The starting design was a 73-residue minibinder that lay with its second and third helices against a YdcF family protein from Macrococcus.

Target sequence: MRNNYLSEFIFIEHIPEPADIILIPGSTEIALAKKALELYRKRYADCILISGGYNKKLAYKQTEAGFLAEYLYENGISPSAIYLDHFAQNTQQNAEFSKNICNKNNLGIKKVIIICKNYHAKRVILSYQKYFCNDCKFIIIPVVDSRNISKSTWESTDKGKALVYSEIEKIKKYFNQYPNC

Starting binder sequence: MRDPDLEELLRFASAAEAYMDRVRFSSREDRRAAIERVMDRLLELRGRIRDSDARNEAERAINRFTIQYVLNE

Backbone model:
Amino acid sequence: MRNNYLSEFIFIEHIPEPADIILIPGSTEIALAKKALELYRKRYADCILISGGYNKKLAYKQTEAGFLAEYLYENGISPSAIYLDHFAQNTQQNAEFSKNICNKNNLGIKKVIIICKNYHAKRVILSYQKYFCNDCKFIIIPVVDSRNISKSTWESTDKGKALVYSEIEKIKKYFNQYPNC
Amino acid sequence: MRDPDLEELLRFASAAEAYMDRVRFSSREDRRAAIERVMDRLLELRGRIRDSDARNEAERAINRFTIQYVLNE
């Protein structure tokens, strides 16, 4: 199978445009918060929602959402601009709990920016499409994490291949009956 | 009325899924070649679509075929 199909499938990147909200499926990767800060300061959105629960790699009792939010607070973003989900333990829950928070706060969401790790992008958009409406426009803004994997380089290293194939296996597991929506 | 290129893409994707399920391929290589031909055509048809909403619908159809056939190859 030609690997350009996998590269084009997995690695999604869009041009930023103004949106109703910035969504972050959490991890411990600070590049996510740095990109959110950049886009917020450029007025691409007036609020940010970060989703991610307890992660054993973080300090005691710290969640991924709290960890990334602390960076934003330290850089001058008002807590009133930030929504947090401290409970999600996987990407499907990131999407579901983020939608629930949007609903609880009466956020009429039609256009969203999602900031995510580049190799995670396809699984993120598939997961978020399940919980956000068909009318929702997704603008995917990927970041390169500390592993330094890219669309053009993932095949050249064992680590890059392992990360992309892991994403493929999870997509196969969770989306084997992909809805036509 | 939908974008005609989108309608052609959706019709082709549906027919390709039926084809892939119905045909008994004589070898793994023959099956792979058929998948690649379907993907090439889907990507070509997507490339004709300029409207962003139509491209998003096209992308969903391409994702369905990719998940069912390309990732399982």

On the binder's second helix, Glu36, Asp40 and their neighbours met the target's Met1, Arg2 and Tyr5. On the third, Ile67 and Leu71 rested against a largely hydrophobic patch around the target's Phe9, while Glu59 and Asn63 reached its Lys122. All structures and outcomes here were computed, not measured, with each design judged at its predicted interface.

The first round mutated the binder's glutamate 36 to isoleucine, threonine 66 to tyrosine and leucine 71 to isoleucine. The model rated this far less likely to bind than the start and could not place it reliably. Glu36 had hydrogen-bonded to the backbone of the target's Arg2, which an isoleucine side chain cannot do, and the other two had touched its Phe9. Any of the three could have been responsible.

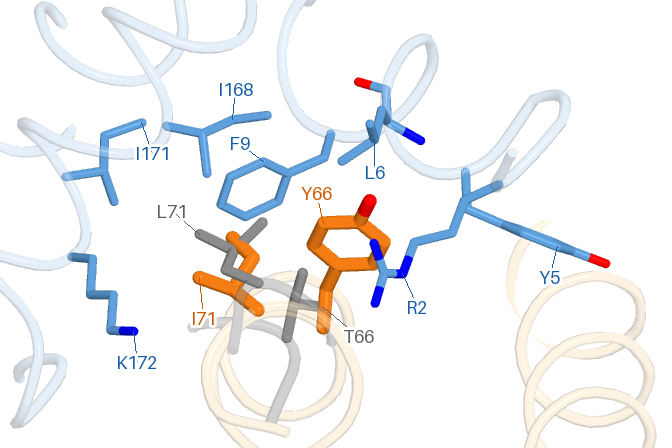
Leucine 71 to isoleucine and threonine 66 to tyrosine near the target's Phe9 and Lys172, with old side chains gray, new ones orange and target residues blue. Dashes in these pictures mark polar contacts in a single prediction; the description keeps to bonds found in a majority of the models.

Mutating isoleucine 67 to tyrosine, on the third helix, left the predicted chance of binding about the same. The ring left the target's Phe9, reached Asn176 and Gln177, and hydrogen-bonded to the backbone of Phe175. The binder's Glu36 hydrogen bond and Glu59 salt bridge disappeared, perhaps cancelling the gain. Ile67 stayed.

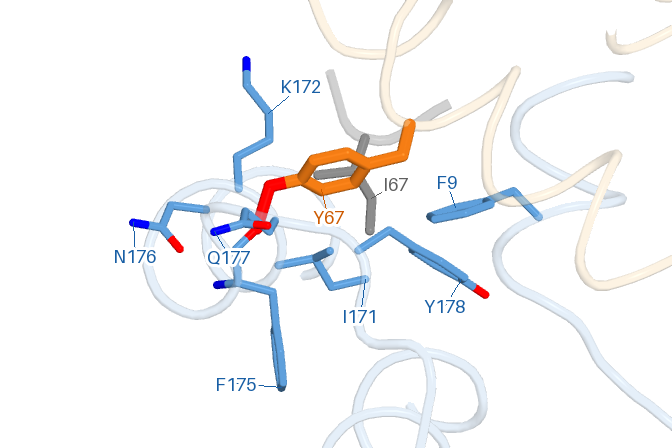
Isoleucine 67 to tyrosine among the target's Phe9, Phe175 and Tyr178.

Aspartate 40 to tyrosine made binding far less likely, by the model, with no dependable placement. The aspartate had formed a salt bridge with the target's Arg2 and a hydrogen bond with Tyr5. A bulky, neutral ring probably could not replace that compact acid.

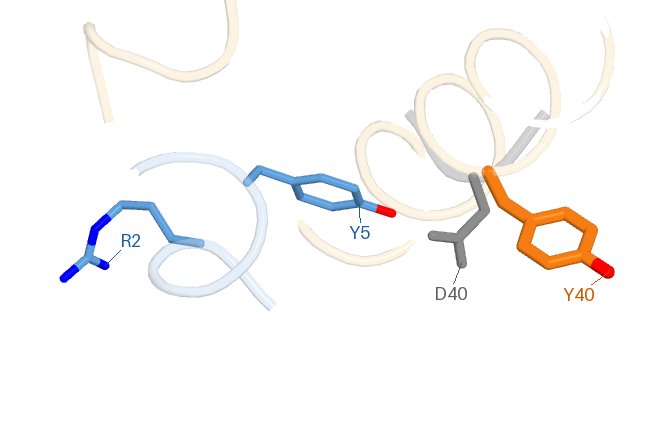
Aspartate 40 to tyrosine beside the target's Arg2 and Tyr5.

With asparagine 56 mutated to histidine, on the third helix, the design was predicted more likely to bind. The asparagine had made no lasting contact, whereas the ring lay against the target's Lys137. The binder's Ser52 and Asp53 also engaged the target's Glu17 and Lys137, and Glu59 traded Lys122 for His14. The interface appeared to have spread along the helix, and this became the best design so far.

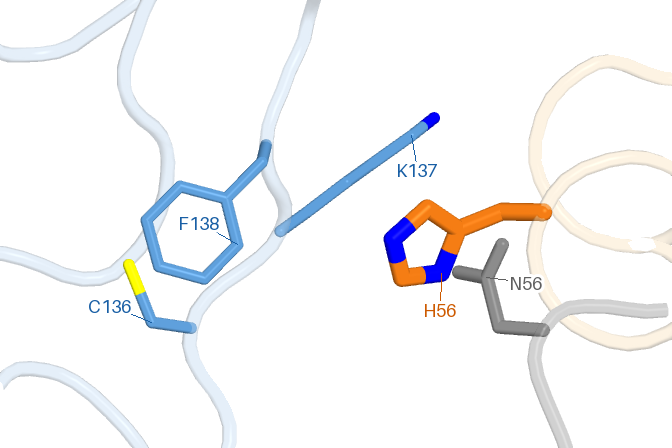
Asparagine 56 to histidine near the target's Lys137 and Phe138.

The next round combined aspartate 40 to glutamate, glutamate 59 to aspartate and asparagine 63 to serine, and the model judged binding less likely than for the best design so far. Glu40 only grazed the target's Arg2 and Tyr5, Asp59 lost the hydrogen bond to His14, and Ser63 kept Lys122 but left Phe9. Both acids retained their charge, suggesting that reach mattered too.

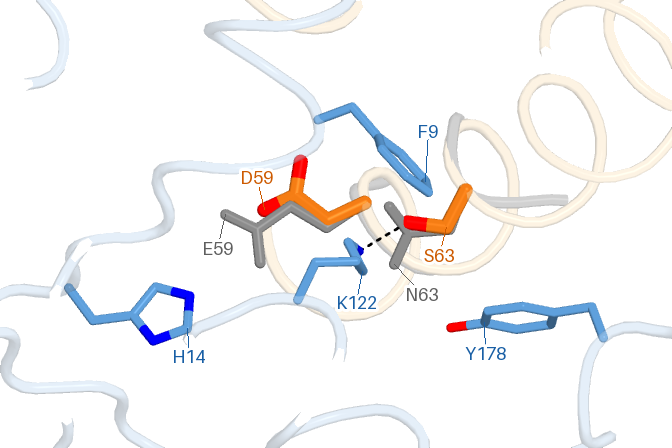
Asparagine 63 to serine and glutamate 59 to aspartate, with the target's Phe9, His14 and Lys122.

Arginine 24 to lysine, together with leucine 43 to tyrosine, lowered the predicted likelihood of binding. Loop position 24 had no stable contact either way, and Tyr43 lay on the target's Tyr5 and Glu8 as the leucine had. The contacts did not explain the decline.

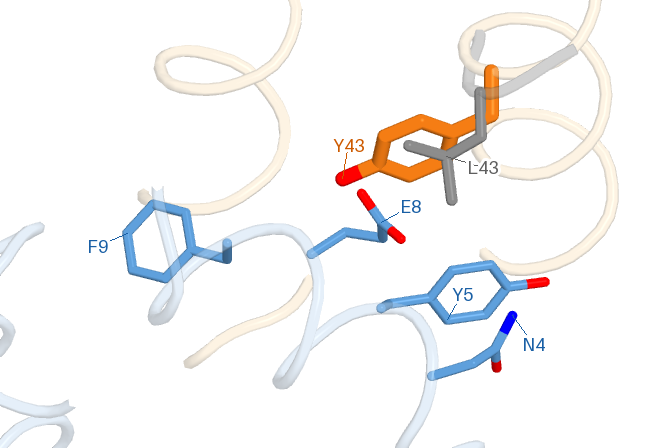
Leucine 43 to tyrosine beside the target's Tyr5 and Glu8.

Mutating valine 23 to threonine and glutamate 73 to leucine gave a design less likely to bind, by the model. Position 23 stayed out of contact, and the terminal Leu73 still touched the target's Met1. The binder's Ile35 and Glu36 lost hold of that methionine, however, which may have contributed.

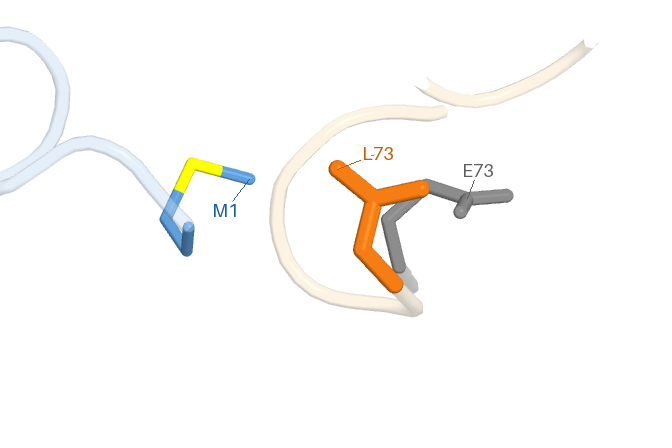
Glutamate 73 to leucine next to the target's Met1.

When aspartate 40 to glutamate was paired with arginine 64 to tyrosine, the model found binding far less likely and settled on no trustworthy arrangement. Arg64 had rested on the target's Tyr178. Its share of the loss was unclear, but glutamate at 40 had again accompanied a decline.

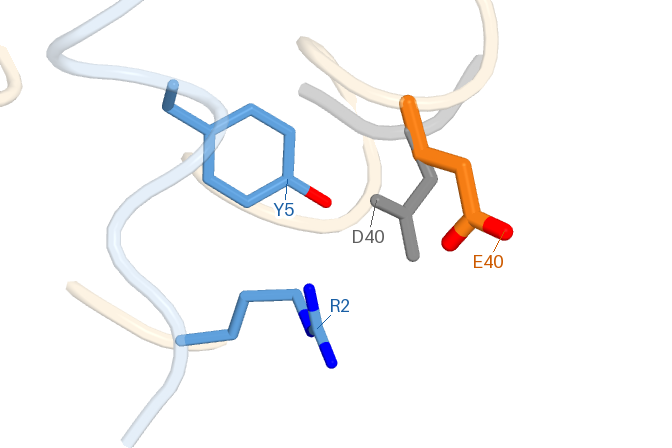
Aspartate 40 to glutamate near the target's Arg2 and Tyr5.

Glutamate 36 to aspartate, alone, left the design far less likely to bind in the prediction. The shorter acid kept a salt bridge with the target's Arg2 and hydrogen-bonded to Tyr5, but no longer packed against Met1 or Tyr5. The binder's Ile35 and Glu73 also came away from Met1. Glutamate's extra carbon seemed to provide a fit that charge alone could not.

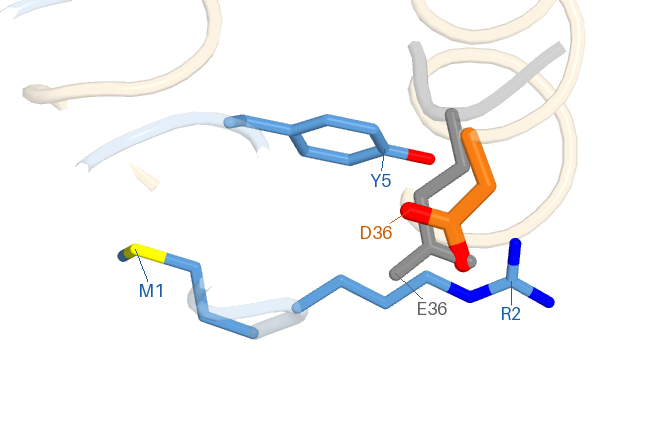
Glutamate 36 to aspartate with the target's Met1, Arg2 and Tyr5.

Another round mutated isoleucine 35 to leucine, glutamate 36 to glutamine and glutamate 73 to aspartate. Binding became far less likely, by the model, and the binder's position was uncertain. All three original residues had touched the target's Met1. Glutamine also lacks the charge to form a salt bridge with Arg2, a plausible but unisolated cause.

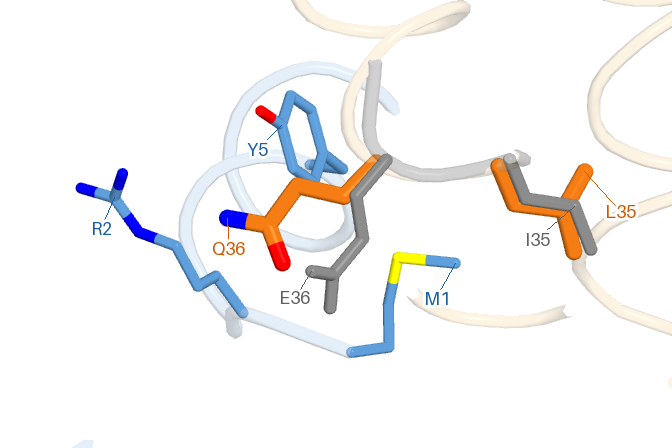
Glutamate 36 to glutamine and isoleucine 35 to leucine near the target's Met1 and Arg2.

Glutamate 36 to aspartate, isoleucine 67 to alanine and leucine 71 to alanine together were predicted far less likely to bind, with no reliable complex. The alanines removed hydrophobic bulk that had covered the target's Phe9, Leu126 and Ile168. Since Asp36 had been very costly alone, their own effect could not be read.

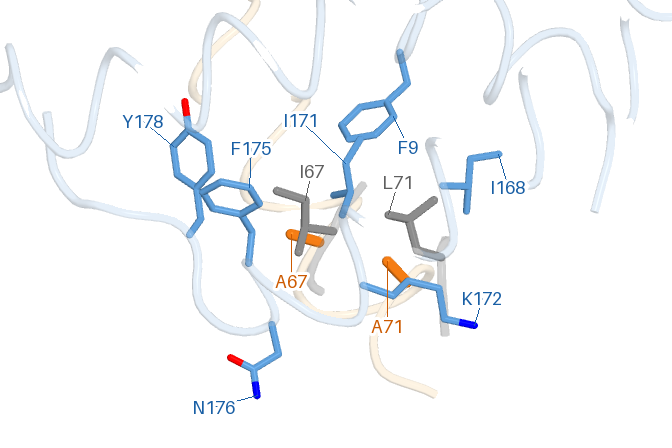
Leucine 71 and isoleucine 67 to alanine near the target's Phe9 and Ile168, overlaid on the earlier design's pose.

After mutation of isoleucine 35 to phenylalanine, aspartate 40 to isoleucine and valine 70 to isoleucine, the model considered binding far less likely. The binder shifted, with Phe35 moving from the target's Met1 to Tyr5, and Ile70 from Met1 to Phe9 and Lys172. Ile40 held on to nothing. The new hydrophobic contacts apparently did not repay the loss of Asp40's polar ones.

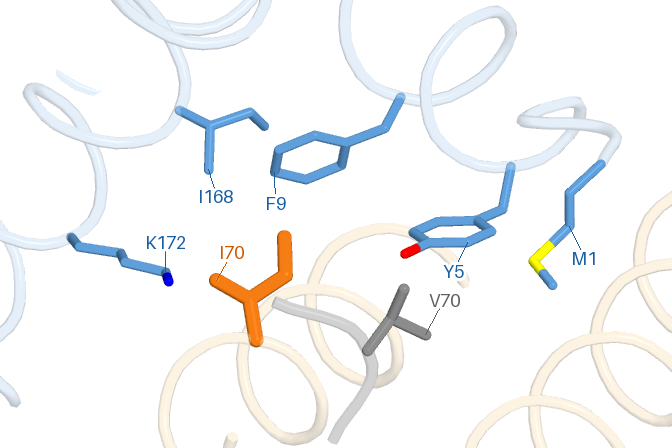
Valine 70 to isoleucine with the target's Met1, Phe9 and Lys172.

Leucine 43 to tyrosine with asparagine 63 to aspartate raised the predicted likelihood of binding. Tyr43 kept the leucine's partners, while Asp63 turned a hydrogen bond with the target's Lys122 into a salt bridge. As Tyr43 had earlier appeared in a poorer design, the new charge was the likelier explanation. Both mutations joined His56 in the best design so far.

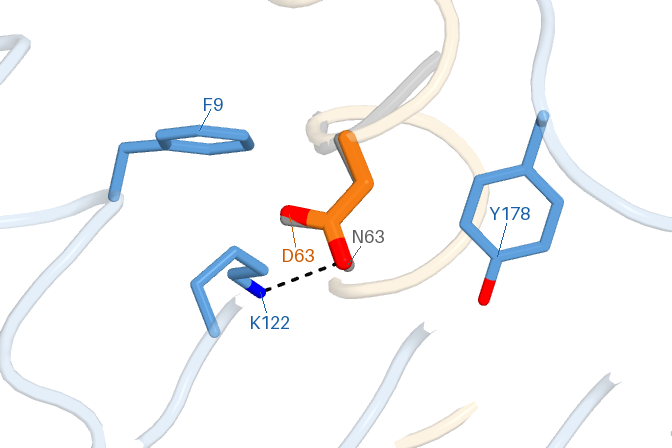
Asparagine 63 to aspartate with the target's Phe9, Lys122 and Tyr178.

Mutating the binder's glutamate 8 to arginine made no clear difference to the modelled chance of binding. Neither side chain, on the first helix, stayed in touch with the target, so the reversed charge presumably had no partner to affect. It was not kept.

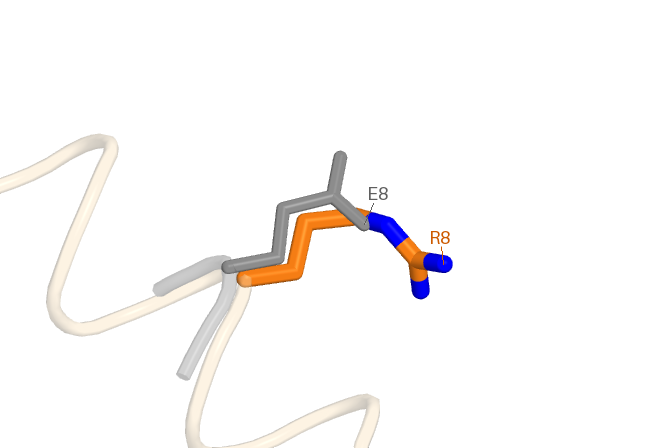
Glutamate 8 to arginine, with no target residue close enough to draw.

Tyrosine 19 to phenylalanine, methionine 39 to tyrosine and arginine 46 to lysine produced a design more likely to bind, by the model. Position 19 remained out of contact, and Lys46 gave up a salt bridge to the target's Glu8. Tyr39 covered both Met1 and Tyr5 of the target, where methionine had reached only Tyr5, and the binder's Gln68 and Asn72 gained contacts with Tyr178 and Asn176. The broader ring may have helped, though it was not tested alone. All three were carried forward.

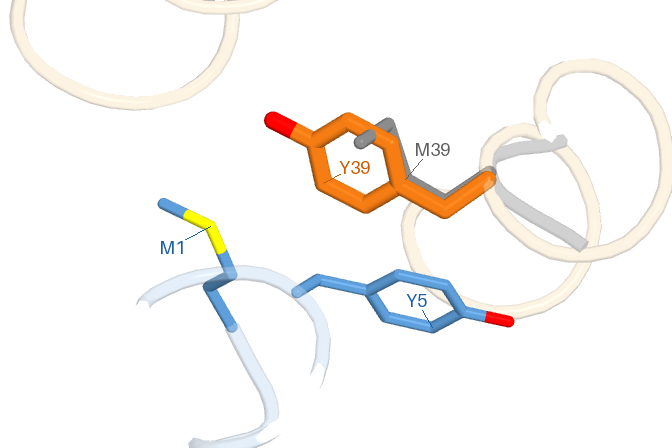
Methionine 39 to tyrosine beside the target's Met1 and Tyr5.

Reverting aspartate 63 to asparagine made predicted binding far less likely than for the best design so far. The salt bridge with the target's Lys122 became a hydrogen bond again, and other contacts rearranged. Because the two side chains are nearly the same size, this single mutation pointed to the value of the negative charge.

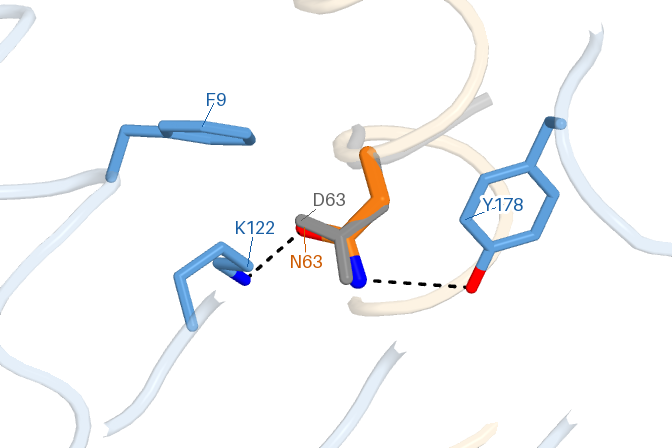
Aspartate 63 to asparagine near the target's Lys122 and Tyr178.

The best design overall therefore carried Phe19, Tyr39, Tyr43, Lys46, His56 and Asp63. By the model, it was far more likely to bind than the start, and its interface was confidently predicted.

Final binder sequence: MRDPDLEELLRFASAAEAFMDRVRFSSREDRRAAIERVYDRLYELKGRIRDSDARHEAERAIDRFTIQYVLNE

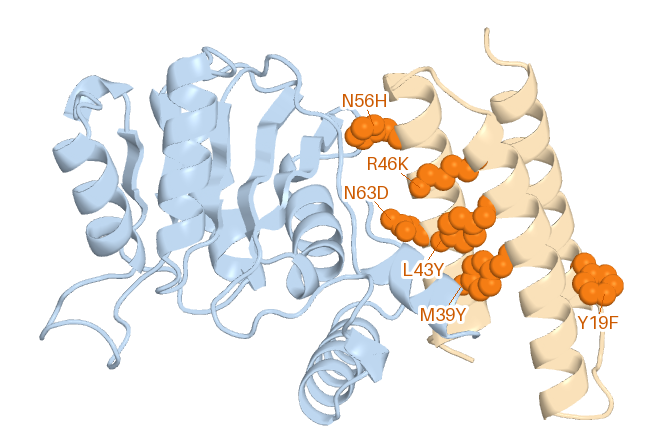
The whole final complex, with the target pale blue, the binder pale orange and side chains that differ from the start as orange spheres.

Against this target, the predictions favor acids of the right length facing its basic residues: glutamate at binder position 36 and aspartate at 40 for Arg2, and aspartate at 63 for Lys122. They also favor histidine at 56, beside the target's His14 and Lys137. With less direct evidence, they support an aromatic ring at 39 over the target's Met1 and Tyr5, glutamate at 59 for His14, and sizeable hydrophobic side chains at 67 and 71 against Tyr178 and Phe9. They argue against shortening Glu36, enlarging Asp40 or removing the charge from any of the three key acids.